# A nanobody against a DsbE family protein, one substitution at a time

Our target is a thiol:disulfide interchange protein of the DsbE family, from Burkholderiales. The site lies on its helices. One stretch offers V98, A101, L102, S105 and Q109, and another offers P180, E181, I183, A184, R185, L188 and P189, so hydrophobic side chains sit close to charges of both signs.

Here is the target: MSAESLTPGVAPAAAGRRRWGLWLAGASGVGLLGLLGVGMGRDPRELPSVRLGQPWPARPMPQLGGGPAVDPATWRGKPRLVNLWASWCATCVEEQPVLLALARSLQAQGRADQLIGLNYKDAPADAQAWLRRHGNPFAQQVVDADGRLAIDLGVYGAPETFVVDAQGRIAYRHVGALTPEVIARELLPRLAGAGAGGRA

And here is the starting nanobody: QVKLEESGGGLVQAGGSLRLSCAASGSTFGIYLRGWFRQAPGKEREFVADIKLSNDSTYYADSVKGRFTIYRDNYKNTVYLQMNSLKPEDTAVYYCNAFDGKDYLLYWGQGTQVTVSS

Folding the sequences together gives this model.
Amino acid sequence: MSAESLTPGVAPAAAGRRRWGLWLAGASGVGLLGLLGVGMGRDPRELPSVRLGQPWPARPMPQLGGGPAVDPATWRGKPRLVNLWASWCATCVEEQPVLLALARSLQAQGRADQLIGLNYKDAPADAQAWLRRHGNPFAQQVVDADGRLAIDLGVYGAPETFVVDAQGRIAYRHVGALTPEVIARELLPRLAGAGAGGRA
Amino acid sequence: QVKLEESGGGLVQAGGSLRLSCAASGSTFGIYLRGWFRQAPGKEREFVADIKLSNDSTYYADSVKGRFTIYRDNYKNTVYLQMNSLKPEDTAVYYCNAFDGKDYLLYWGQGTQVTVSS
């Protein structure tokens, strides 16, 4: 009768407490490893990208060269591609031919207003000279001179590209230079908006 | 002008298979067959799969990985989507697309309906 000598009379507080302590320690250990695993499995860029689905920051944006500040609410009604760039950004030079080709395509379709520049932590004269030298693909050019808007977006450098949907929410973020692959897969389908069924 | 024609859609029971085809015709010079999107009623069009032209790398949405296979026949100007282990959630109109890398344009087919019954 080995079960009676070990089971019914052997629930002393010490044994029970030690088993509960092992369960709590085990559960805490699994929980901690789970939290570490989740954190370690995340792309570091995804933590700033938690803003996907959130509105574009409700912060008026000065225009390059002057004029009224742009209210991001004015972007609603169409998808917008927002390219964050700077004159000191070498990778921005690399992607500029791709943006110029995209701008020509959008202009040919009467959609030039869907491509917006966000000049990041730059001097206005340098930004304007850079656009003269490398070409200006943007129908609208807004400024984040002090980088505060970039902080709200979780941006750490240039270039980065956002798609803002017709409701003013961030639908997509790309870090680094744009490529034809990214444009075809991620940008053009999102820029079409709610489209005709075989078209967009 | 390029035209894209999808085929191979239809009604299938859950767990079944279909193969979609998309053939390009007309002015195909510089046009790259890319892949597939789908749109369920009341939802936005979503990415399914594509192929890089330059190195034949494939890319899949998480919802279809391991079940769907995309491949291309460049001699026939045709891209295929093999769909296995179909679920009711796969019910949608499936659109193929092609990319004009010169003019940065997407071309879409008219779509083919896939319906997966439970």

Nobody has measured binding here; every structure and outcome comes from a prediction model. Residues are numbered sequentially along each chain, with no antibody numbering scheme. Each mutant is made from the best design so far and compared with it.

## The helix carrying E181, R185 and L188

We begin in the binder's CDR3 with F99->Y, and computed binding goes down sharply. The phenylalanine rests against target A184 and L188, whereas the mutant cannot be placed reliably on the target. Tyrosine adds only a hydroxyl, which may find neither room nor a partner on this nonpolar patch.

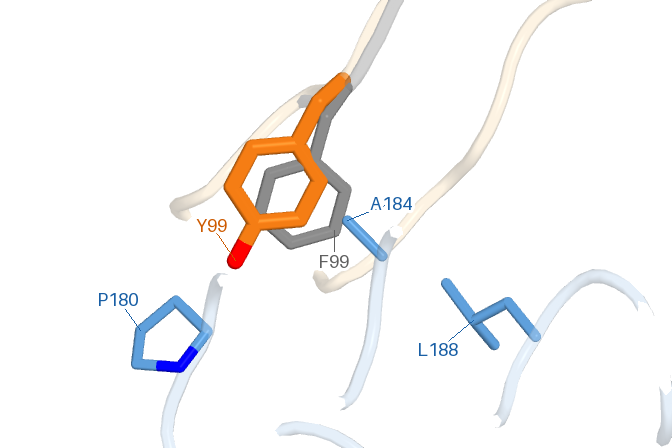
F99->Y laid onto the earlier pose, with the old side chain gray, the new one orange and target P180, A184 and L188 blue. Dashes in these pictures mark polar contacts in a single prediction; a bond that most other predictions lack is treated as absent in the text.

In CDR2, D50->E gives a much poorer predicted binder. Both acids lie against target R185 and form a salt bridge with it. Nearby, though, binder R34 loses its salt bridge to target E181, moves away from R185 and meets A184. Perhaps the longer acid disturbs this cluster of charges.

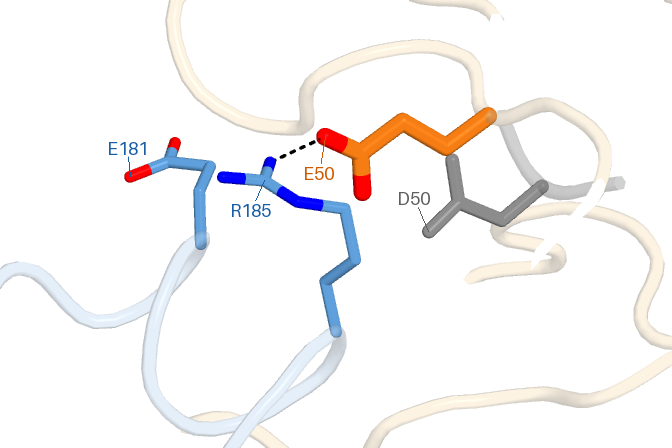
D50->E, with target E181 and R185.

## CDR3 and CDR2 across the site

Back in CDR3, D103->L raises computed binding. Either residue hydrogen-bonds to target S105 through the backbone. The pose shifts and binder L106 loses touch with target A184, so no new contact explains the gain, although shedding a charge may help. We carry L103 forward.

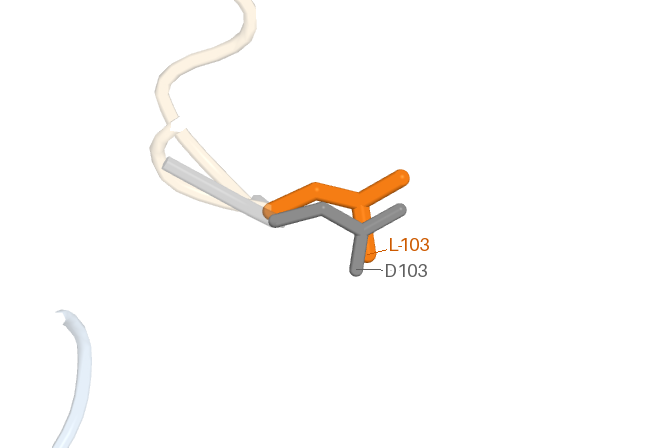
D103->L, with the old binder laid onto the new pose and no target residue near enough to draw.

Next comes F99->H, which scores far below the best design so far. Where phenylalanine covers target A184 and L188, histidine leaves us without a trustworthy pose. Its smaller, more polar ring is probably a poor match for those hydrocarbon side chains.

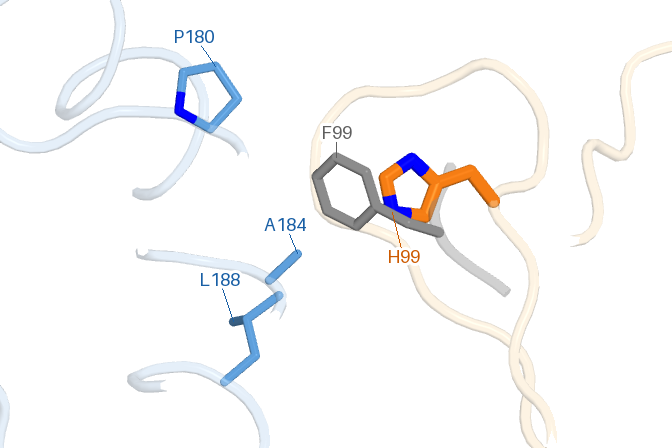
F99->H, with target P180, A184 and L188.

With L53->R in CDR2, computed binding holds about level. The leucine touches target P180 and E181, with a backbone hydrogen bond to the latter. You might expect arginine to pair with that glutamate, but it finds no lasting contact. As the pose shifts, binder R34 leaves E181, and both R34 and L106 reach target A184. Gains and losses may cancel, and we keep leucine.

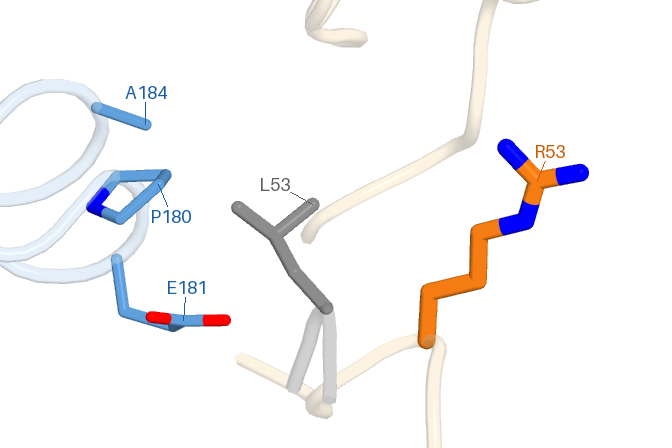
L53->R, with target P180, E181 and A184.

The CDR3 substitution L105->S is inferior by the score. The binder's leucine leans on target Q109, while serine meets target R199 instead. Binder L106 regains target A184, but binder Y104 loses target L102. The leucine may help seat the loop against this helix.

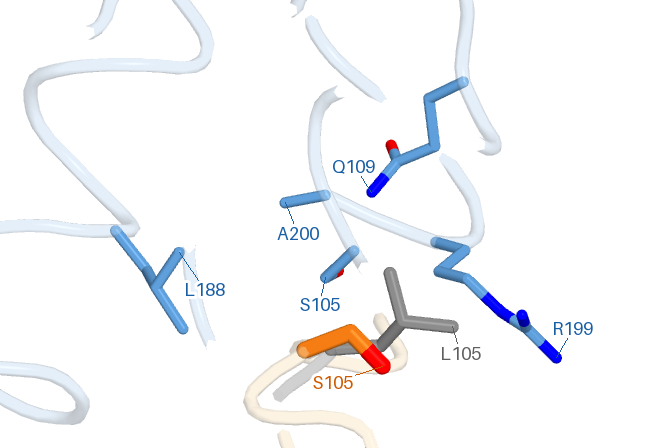
Binder L105->S, with target S105, Q109, L188, R199 and A200.

Also in CDR3, K102->V makes a better predicted binder. Neither side chain holds a steady contact with the target, so the effect appears indirect. The pose shifts, and in CDR1, Y32 and L33 settle against target E181, with Y32 adding a hydrogen bond. Binder R34 gives up its salt bridge to E181, but two like-charge pairings also disappear: R34 with target R185, and binder D50 with E181. That trade plausibly explains the gain, and V102 joins L103 in the best design so far.

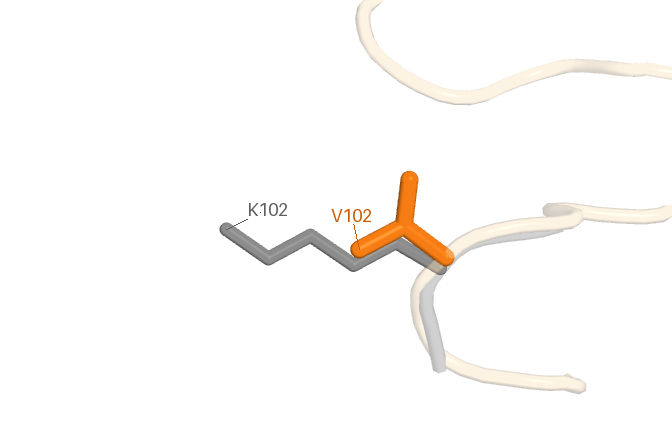
Binder K102->V, with no target residue near enough to draw.

## Side chains facing L188, R185 and Q109

On this background, F99->W sends computed binding steeply down. Phenylalanine now touches target P180 as well as A184 and L188, but tryptophan yields no dependable pose. It is probably too bulky. With tyrosine and histidine also scoring far below, the patch seems selective for both size and polarity.

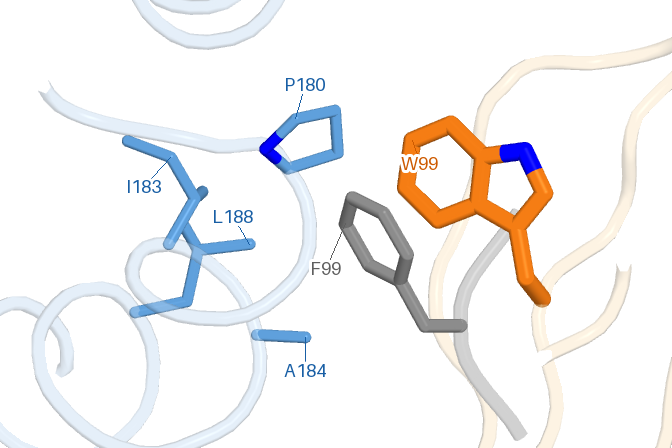
F99->W laid onto the earlier pose, with target P180, I183, A184 and L188.

In CDR2, Y59->L is far inferior by the score. Leucine still touches target R185, as tyrosine does, but binder Y32 and L33 let go of target E181. Binder L53 reaches target P180, and binder R34 returns to E181, close to the like charge of R185. A flat ring may support the arginine, and so the pose, in a way leucine cannot.

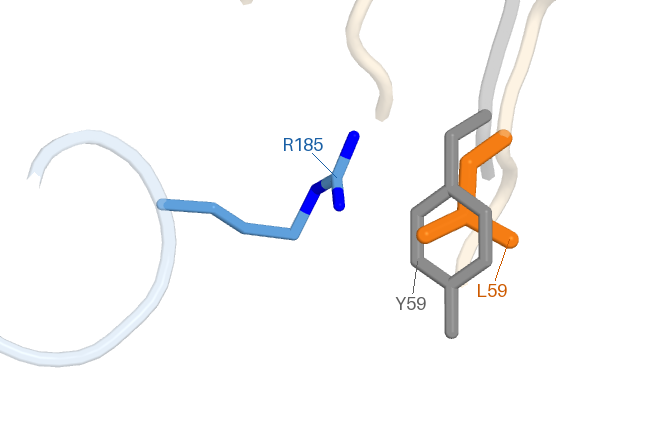
Y59->L, with the old binder laid onto the new pose and target R185 drawn.

With L105->W, computed binding goes down. The binder's leucine only grazes target S105 and Q109 in this pose, while tryptophan lies against Q109. More contact brings no benefit, and the contacts do not tell us why. Leucine outscores both a smaller and a larger replacement.

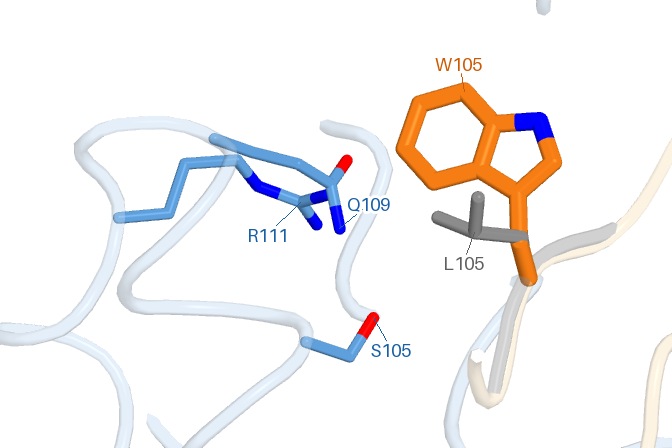
Binder L105->W, with target S105, Q109 and R111.

## CDR1 at E181 and CDR2 at R185

In CDR1, Y32->V gives a poorer predicted binder. Tyrosine lies against target E181 and hydrogen-bonds to it, while valine keeps no stable contact. The pose shifts: binder L33 and K52 lose E181, and framework F37 loses target R185. Binder R34 bridges to E181 again, and both like-charge pairings return. So the tyrosine seems to hold a wider arrangement in place.

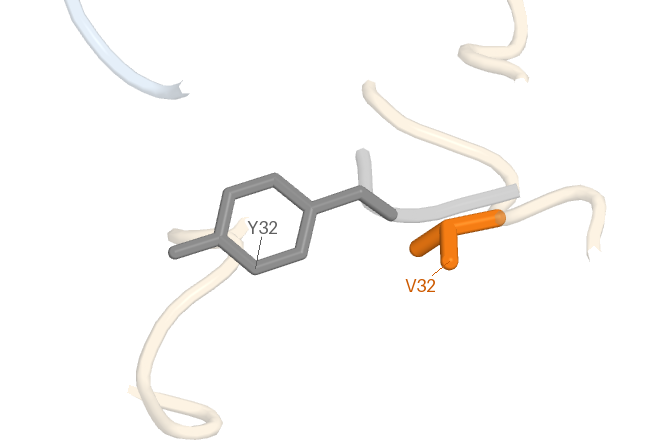
Y32->V, with the old binder laid onto the new pose and no target residue near enough to draw.

For Y59->F, the score is essentially unchanged. Phenylalanine rests on target R185 just as tyrosine does, suggesting that the hydroxyl contributes little. Tyrosine stays.

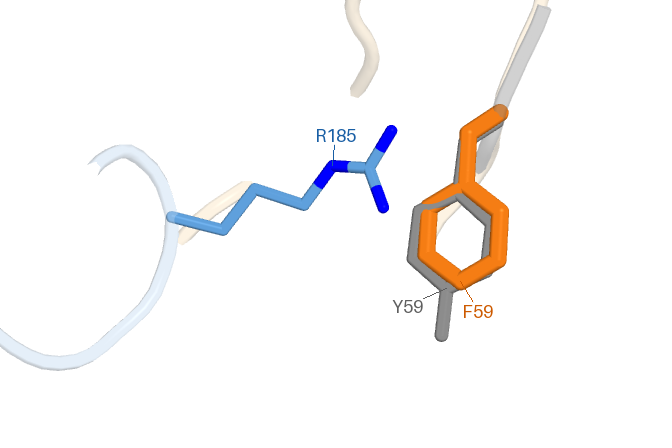
Y59->F, with target R185.

Y59->W scores about even with the best design so far, and is not carried forward. Tryptophan also lies against target R185. Any of these aromatic rings serves where leucine does not, which would fit a cation–pi interaction with the arginine.

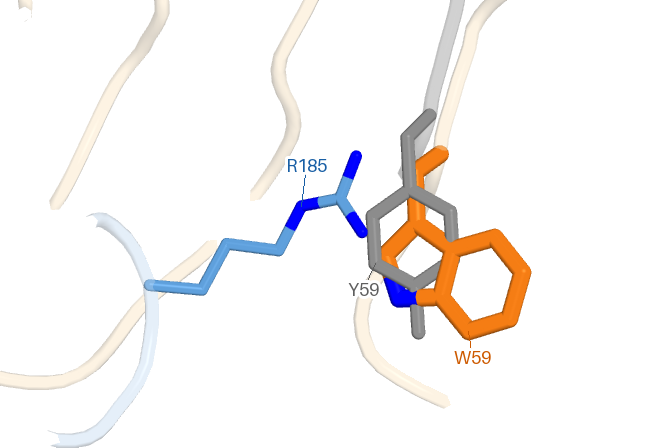
Y59->W, with target R185.

In CDR1, L33->F leaves computed binding much as it is. Phenylalanine keeps the leucine's contact with target E181 and adds A184, and framework E44 gains a salt bridge to target R190. Meanwhile binder Y32 loses E181 and binder F99 loses target P180. These changes may offset one another, and we keep leucine.

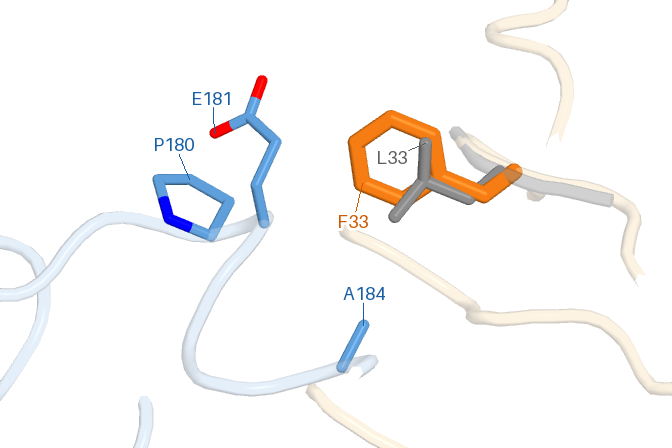
L33->F, with target P180, E181 and A184.

Y32->A is a much poorer predicted binder. The tyrosine's packing and hydrogen bond with target E181 vanish, and alanine offers nothing steady in return. As with valine, binder L33 and K52 lose E181, binder F37 loses target R185, and the R34 salt bridge returns along with the like-charge pairings. The contacts do not explain why alanine costs more than valine.

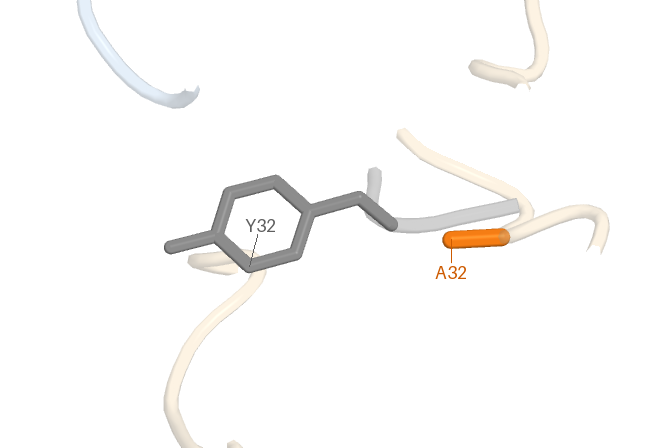
Y32->A, with the old binder laid onto the new pose and no target residue near enough to draw.

## What this target wants

The overall best design carries D103->L + K102->V. It scores far above the start, and its interface is predicted with confidence.

Here is its sequence: QVKLEESGGGLVQAGGSLRLSCAASGSTFGIYLRGWFRQAPGKEREFVADIKLSNDSTYYADSVKGRFTIYRDNYKNTVYLQMNSLKPEDTAVYYCNAFDGVLYLLYWGQGTQVTVSS

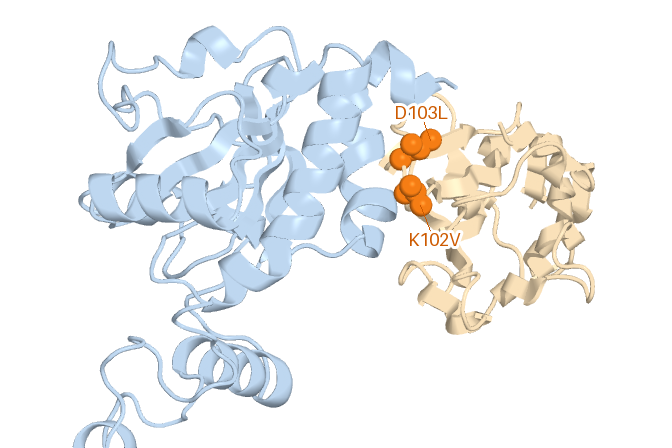
The final complex, with the target pale blue, the binder pale orange and the substituted side chains as orange spheres.

The predictions favor a hydrophobic center, with binder F99 on target P180, A184 and L188. Binder L106 covers target A184, L188 and P189, and binder Y104 covers target A101, L102, P180 and I183, though neither position is varied here. Binder L103 and Y104 make backbone hydrogen bonds to target S105.

Around target R185, they favor an aromatic ring at binder position 59 and the short acid D50, with framework F37 and F47 alongside. At target E181, they favor binder Y32, supported by L33 and a salt bridge from K52. In CDR3, uncharged V102 and L103 outscore the original charged residues, apparently indirectly, and leucine is preferred at 105.

What the predictions disfavor is a more polar or bulkier ring at binder position 99, a longer acid at 50, leucine at 59, a small side chain at 32, and serine or tryptophan at 105.